The surface this binder covers is a stretch of β-strands on a DUF4426 domain-containing protein from Herbaspirillum, where acidic side chains lie beside nonpolar and aromatic ones. The binder is a 93-residue minibinder that meets it with its third and fourth helices. All structures and binding effects described here are computed, not measured.

Target sequence: MLKKNLALAITVLIPSIFQPSFGEELDLGDIKLETSVYKQTGARDAMNRIYIEKVTVKPSRYLNTRSANKINAQLKQLSASFYAKSRQCNTPPKNIPWGYEFELLEATESGDTLTIVFDATSACSGRHSFKKVKRNFSVQTGALIPED

Starting binder: MTYEEILSRVIEVAEKFRESLDDEDEKEELQERIEYIEEVRENGGDPEEIYEGFFGLKQLLKYLARKHRGNGKARKYYRAFLDLAYLLEEVDE

The predicted pose of the binder on its target:
């Protein structure tokens, strides 16, 4: 009862959130980010099987093109790595929810550091993970700054 | 924190999120997710059921937070839930 009603209710309520989201821009004052969504949904499943927000930073007078390209290469690698992980879940149990979600939670600029935080949630074959992924970048150089 | 403490705090956060909603169908959907988590807590807090319940709750809260993103409370409660869910990986046995 609880499992079936939960899955069915989520499916009915959530179909609208599976629509593509293109070209969304986030303005941090000096630095602008753009997001787009890659998603893959099941036939009657309201939950995303794969939901990945791809984030890019836009060049500006405060973030030159070379630095932006370095940051964007890192962000692209991160989303691609998460996507590759999602492909390892190719035979999930039929009655157990599964999914891989990589969601931008926040992006902040403090001094010369751009911090980008993602939610990296996965559920596959009884293995679940709820993780926060944080990356710090130098605005001046575009270099990835090691975490403290 | 113990699993039981995490479950109790998630229930509190989800209840506050539910109270912030105007739509009765959305409230009912969220109440169902809360009741599942309450049942898991009452039945001893089996980790597999905790993760399953949190994953289902996450999907709904994310949807509602995005739908109601003009309301700062929705995103605040969603983030509070995520911070608690991240603690599941930190529970020692």
């Amino acid at each position: 009862m609880l499992k079936k009603n939960l899955a069915l209710a989520i499916t009915v309520l959530i179909p609208s959130i599976f629509q593509p989201s293109f070209g969304e821009e986030l303005d941090l004052g000096d630095i602008k980010l753009e997001t787009s969504v890659y998603k893959q949904t099941g036939a009657r499943d309201a939950m995303n099987r794969i939901y990945i927000e791809k984030v890019t930073v836009k060049p500006s007078r405060y973030l030159n093109t070379r630095s932006a390209n370095k940051i964007n290469a890192q962000l692209k690698q991160l989303s691609a790595s998460f996507y590759a992980k999602s492909r390892q879940c190719n035979t999930p149990p039929k009655n157990i929810p599964w999914g891989y979600e990589f969601e931008l939670l926040e992006a902040t600029e403090s001094g010369d550091t751009l911090t980008i935080v993602f939610d990296a949630t996965s559920a596959c074959s009884g293995r679940h993970s709820f993780k926060k992924v944080k990356r710090n970048f130098s605005v001046q150089t575009g270099a990835l700054i090691p975490e403290d | 924190m113990t699993y039981e403490e995490i479950l109790s705090r998630v229930i509190e956060v989800a209840e506050k999120f539910r109270e912030s909603l105007d739509d009765e169908d959305e409230k009912e959907e969220l109440q169902e997710r809360i009741e599942y988590i309450e049942e898991v807590r009452e039945n001893g807090g089996d980790p597999e059921e905790i993760y399953e319940g949190f994953f289902g709750l996450k999907q709904l809260l994310k949807y509602l937070a995005r739908k109601h993103r003009g309301n700062g409370k929705a995103r605040k409660y969603y983030r509070a839930f995520l911070d608690l869910a991240y603690l599941l990986e930190e529970v020692d046995e």

At the outset, binder K58, K62 and R66 form salt bridges with target acids, while binder Y51, F54 and Y86 gather around target F130. Each candidate makes replacements in the baseline, the best binder so far, and is compared with it.

The first candidate changes Q to M at position 59 and K to R at position 62. Predicted binding is enhanced. M59 trades a hydrogen bond to target E101 for contact with target R49. R62 keeps the salt bridge to E101 and also lies against target Y51, plausibly helped by its broad, flat guanidinium group. Either could be responsible, and both enter the baseline.

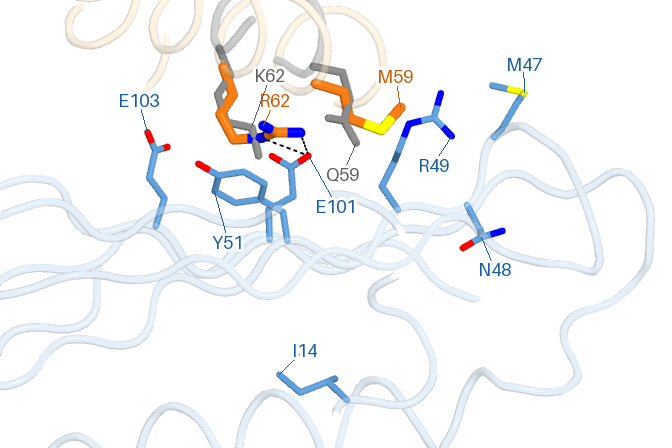
Binder Q59M and K62R near target R49, Y51, E101 and E103, with old side chains gray, new ones orange and target residues blue. Throughout, dashed lines are the polar contacts of just the one model drawn; the text follows the consensus of the predictions, so the two can differ.

My read on E to D at position 52 with R to L at position 66: probably a loss in affinity. D52 gains a hydrogen bond to target H128, but leucine cannot keep R66's salt bridges to target E53 and E103. The binder repositions, with L66 against target F22.

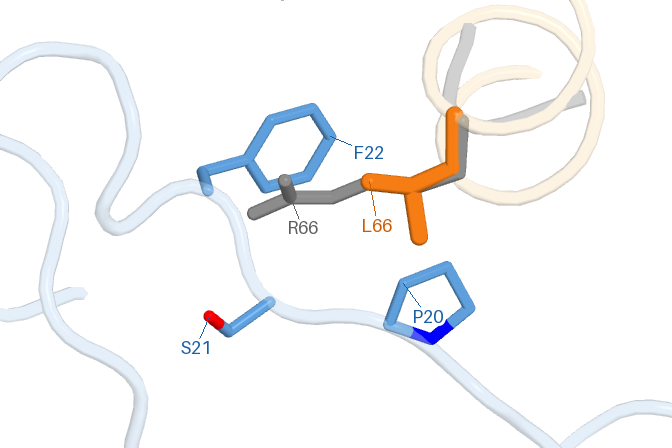
R66L near target P20, S21 and F22, with the old binder overlaid on the new pose.

With Y to H at position 78 and L to Y at position 88, the modelled grip loosens sharply. The shorter histidine loses tyrosine's hydrogen bond to target E103. Y88 reaches target F130, but the binder moves, and its F55 and K58 lose that same ring.

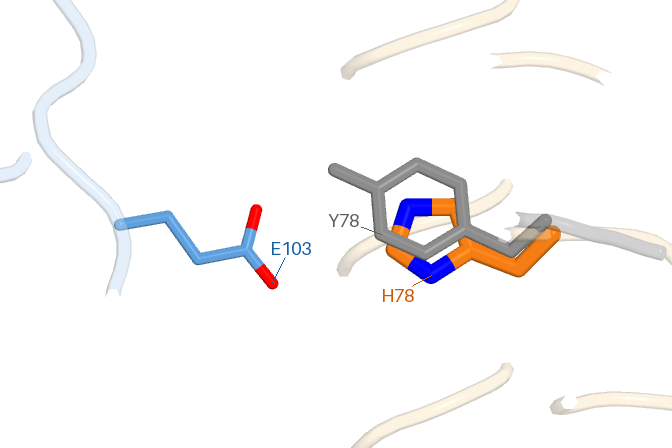
Y78H with target E103.

Computationally, the candidate carrying F to S at position 55 and L to M at position 88 compares unfavorably with the baseline. Binder F55 spreads across target W98, G99, T121, A123 and their neighbors, a patch serine is probably too small to cover. Position 88 makes no lasting contact before or after.

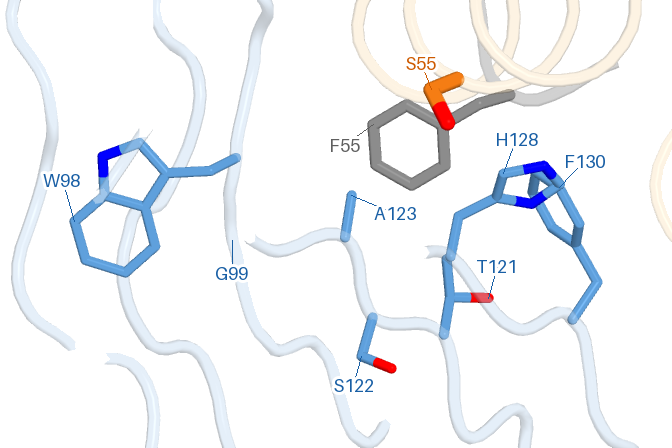
F55S with target W98, G99, T121, A123 and F130.

Replacing R with Q at position 69 and Y with R at position 86 greatly destabilizes the predicted complex. R86 forfeits tyrosine's hydrogen bond to target D119 and puts positive charge beside target K132, a likely repulsion. Position 69 loses only a glancing contact with target E24.

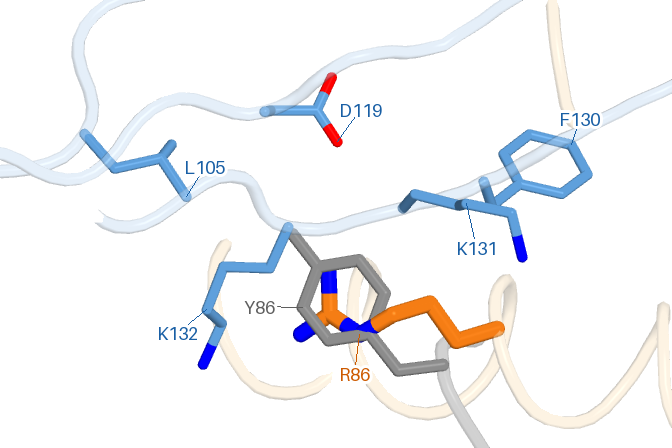
Y86R with target D119, F130, K131 and K132.

Changing Y to K at position 78 and L to V at position 82 likely disfavors complex formation. K78 turns a hydrogen bond with target E103 into a salt bridge. The shorter V82, however, only grazes target L105, where leucine sits snugly, and that lost packing may outweigh the new charge pair.

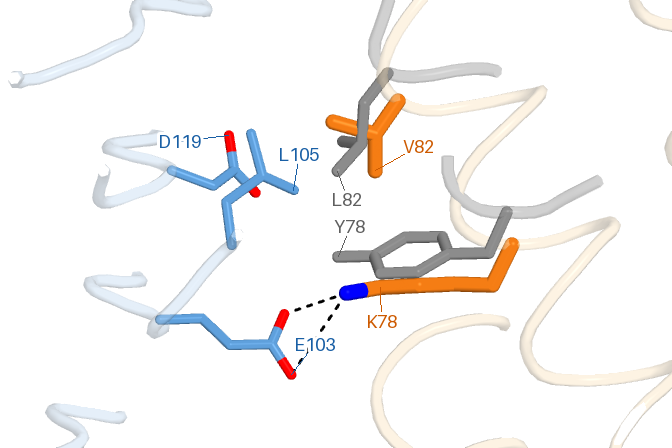
Y78K and L82V with target E103, L105 and D119.

Next come F to H at position 55 and R to H at position 69. Predicted binding is diminished. The binder resettles, and of phenylalanine's broad patch H55 keeps only target A123, so a smaller, more polar ring seems a poor substitute. H69 makes no lasting contact.

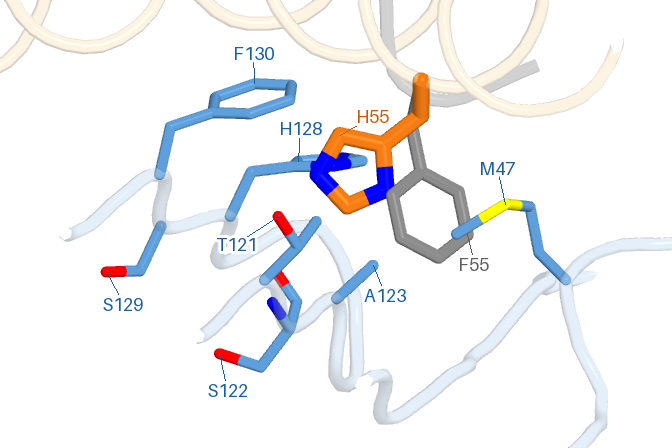
F55H with target T121, A123, H128 and F130.

My read on E to A at position 52 with Y to K at position 78: probably a gain in affinity. Where glutamate merely brushes target H128, alanine nestles against the nonpolar target I96 and P97, and binder Y36 also reaches P97. K78 again pairs with target E103, now with binder L82 intact, which suggests that valine was the earlier liability. Both replacements join the baseline.

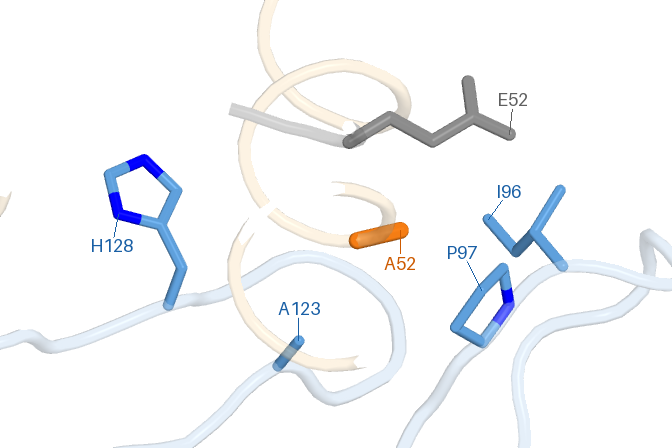
E52A with target I96, P97, A123 and H128.

Under G to I at position 56 and R to F at position 62, the predicted hold weakens greatly. F62 touches target E103 but has no charge to pair with target E101. I56 meets target P97, yet the binder shifts and its Y36 and A52 lose that proline, perhaps crowded out.

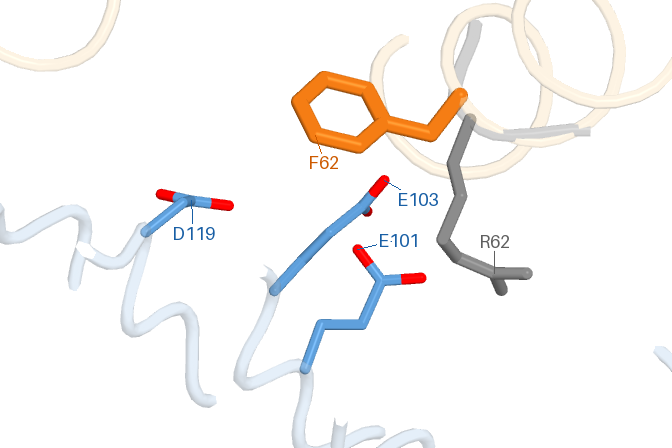
R62F with target E101, E103 and D119, the old binder overlaid on the new pose.

In the computation, Y to F at position 51 with M to F at position 59 falls short of the baseline. Binder F51 keeps tyrosine's contacts with target H128 and F130. F59 leaves target M47 for R49, G99 and E101, and its rigid bulk may be what moves binder A52 off target I96 and P97.

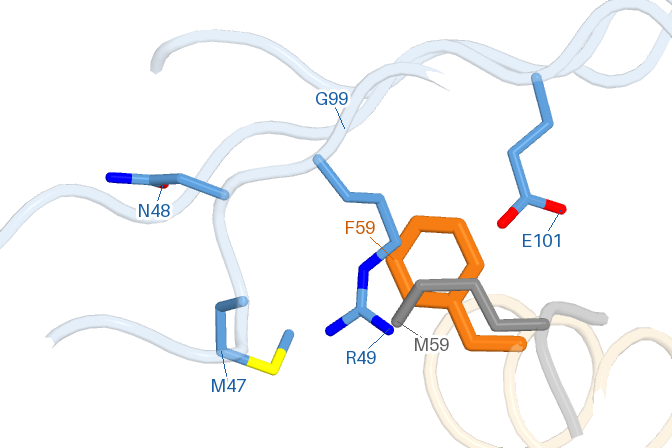
M59F with target M47, R49, G99 and E101.

The predicted outcome of E to R at position 48 with E to S at position 93 is a less stable complex. Binder E48 hydrogen-bonds to the backbone of target G126; arginine, a donor rather than an acceptor, does not keep that bond. Position 93 gives up only a faint contact with target K131.

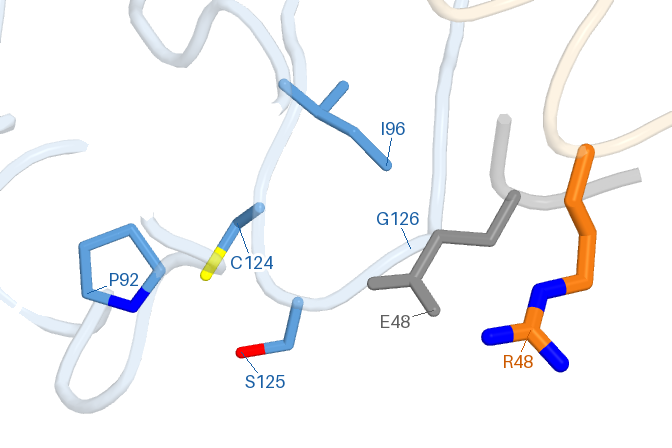
E48R with target I96, C124, S125 and G126.

Swapping Y for F at both positions 51 and 86 likely works against complex formation. Both rings keep their packing, but F86 has no hydroxyl to bond with target D119. That is the clearest loss, although F51 appears in the earlier unfavorable pair too and may share the cost.

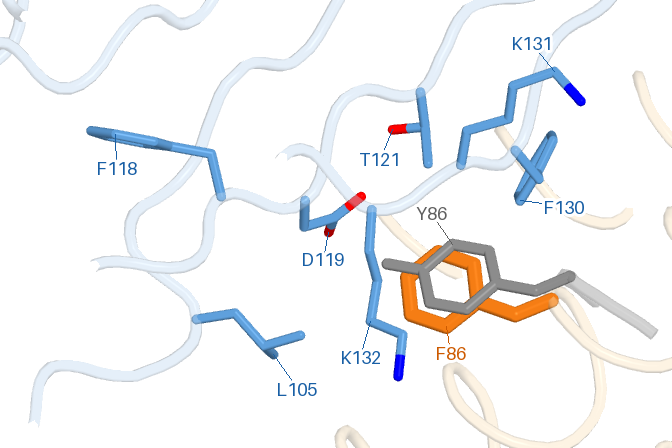
Y86F with target L105, D119, F130 and K132.

Consider R to F at position 66 and Y to E at position 86. Computed binding drops steeply. F66 gives up salt bridges to target E24 and E53 for contact with target P20. E86 pairs with target K132 but abandons D119 and F130, so matching one charge apparently cannot make up for these losses.

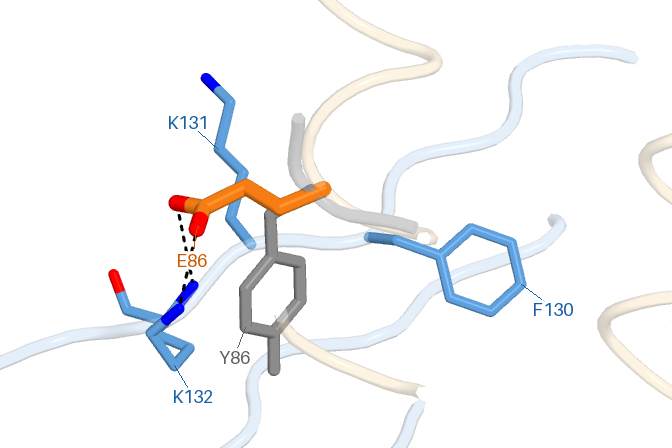
Y86E with target F130, K131 and K132, the old binder overlaid on the new pose.

For L to Q at position 60 with R to A at position 62, I expect lower affinity. Q60 only skims target A46. Alanine removes both the salt bridge to target E101 and the contact with target Y51, the likelier source of the decline.

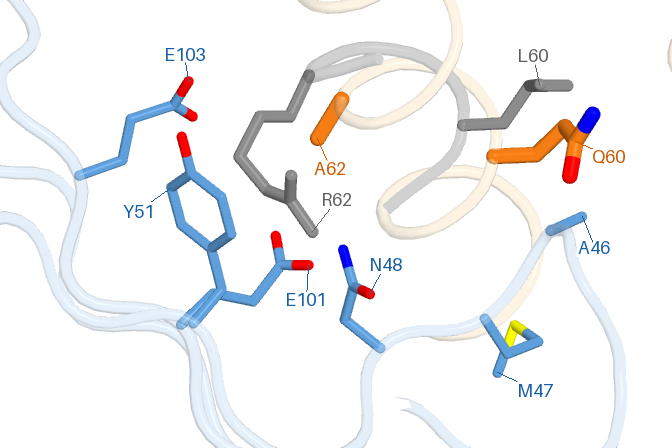
L60Q and R62A with target A46, Y51, E101 and E103.

With R to S at position 33 and E to Q at position 89, the modelled grip neither tightens nor loosens. Position 33 stays out of the interface. Q89 exchanges a hydrogen bond to target H128 for one to the backbone of target F130, seemingly an even trade. The baseline stands.

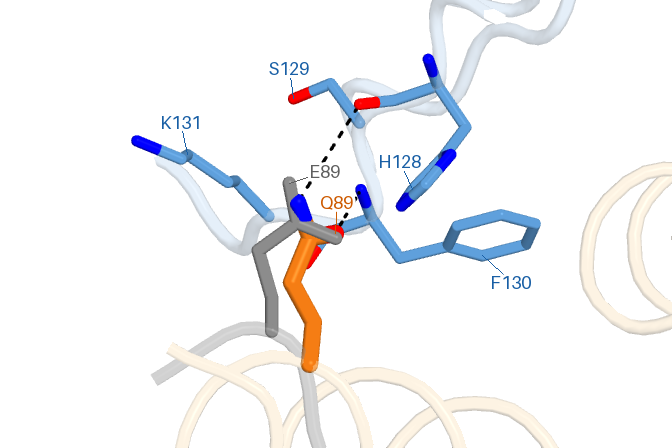
E89Q with target H128, S129 and F130.

By calculation, K to R at position 58 with L to Y at position 82 binds far less favorably than the baseline. R58 keeps the salt bridges to target E101, E103 and D119 and adds a hydrogen bond to target T121, while Y82 adds one to E103. These gains do not explain the result, though the extra bulk may be why binder Y36 and A52 lose target P97 and I96, respectively.

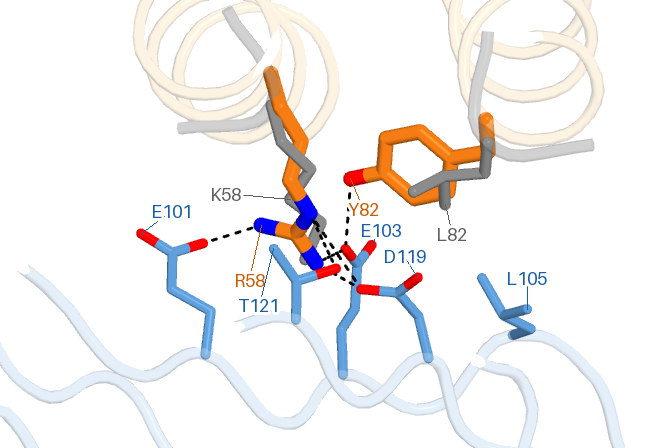
K58R and L82Y with target E101, E103, L105, D119 and T121.

Changing G to A at position 56 and R to H at position 62 strongly destabilizes the modelled complex. A56 finds no lasting partner. H62 still touches target Y51 and E101, but histidine is mostly neutral and the salt bridge disappears, suggesting that contact alone is insufficient here.

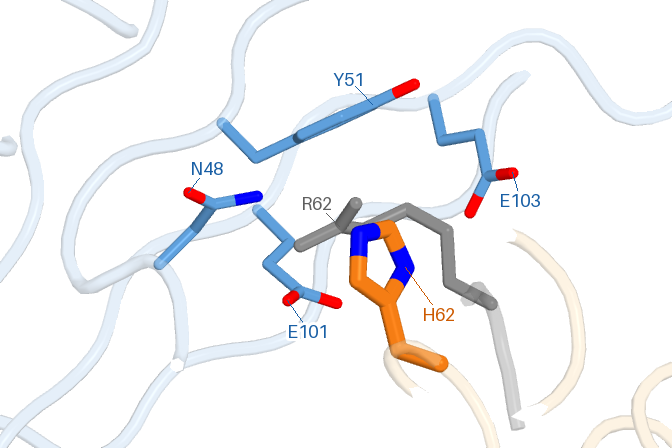
R62H with target Y51, E101 and E103.

G to V at position 56 with Y to R at position 86 likely disfavors complex formation by a wide margin. V56 reaches target M47 and P97, but R86 loses all of tyrosine's contacts, from target D119 to K132. Binder Y36 also leaves P97, as it does whenever position 56 is enlarged.

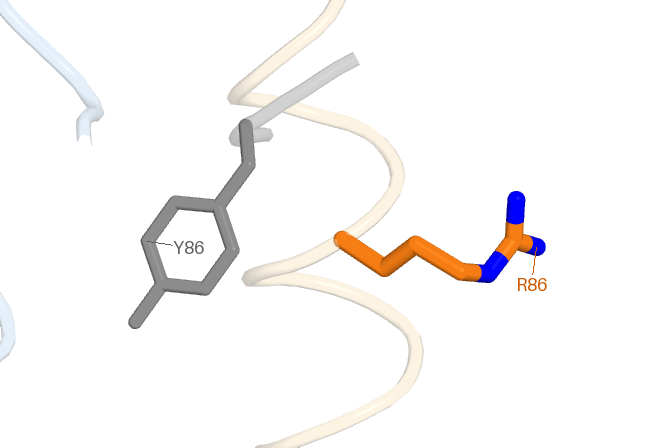
Y86R, with the old binder overlaid on the new pose and no target residue near enough to draw.

The best design overall carries E to A at position 52, Q to M at 59, K to R at 62 and Y to K at 78. It is predicted to bind far better than the starting binder, with a confidently modelled interface.

Final binder: MTYEEILSRVIEVAEKFRESLDDEDEKEELQERIEYIEEVRENGGDPEEIYAGFFGLKMLLRYLARKHRGNGKARKYKRAFLDLAYLLEEVDE

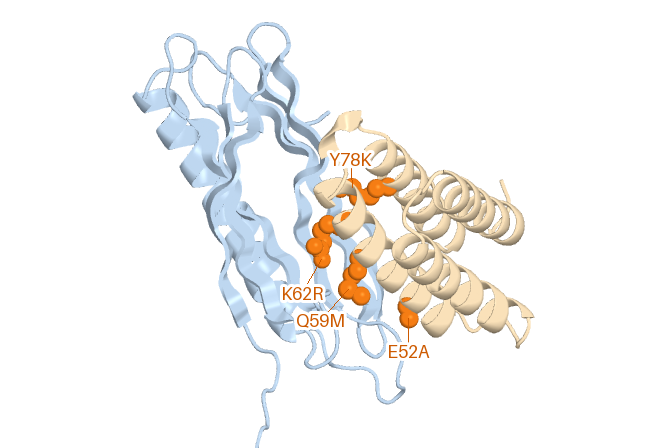
The final complex, with the target pale blue, the binder pale orange and side chains that differ from the start as orange spheres.

The predictions favor a binder that meets this target's acids with long, positive side chains: K58 at target E101, E103 and D119, R62 at E101, R66 at E24 and E53, and K78 at E103. Beside these, they favor close nonpolar fits, with binder F55 over the patch from target W98 to E101 and T121 to A123, L82 on target L105, M59 at target M47, and a small A52 against target I96 and P97. Binder Y51 and Y86 flank target F130, with Y86 also hydrogen-bonding to target D119, and binder E48 supplies an acceptor for the target backbone at G126.

Because the replacements come in pairs, individual effects remain inferences. Still, the models argue against removing the charge at binder positions 62 or 66, putting a smaller, polar residue at 55, or giving up the tyrosine at 86. Extra bulk at 56, 58, 59 or 82 also calls for caution, since candidates that gain contacts there lose others around target I96 and P97.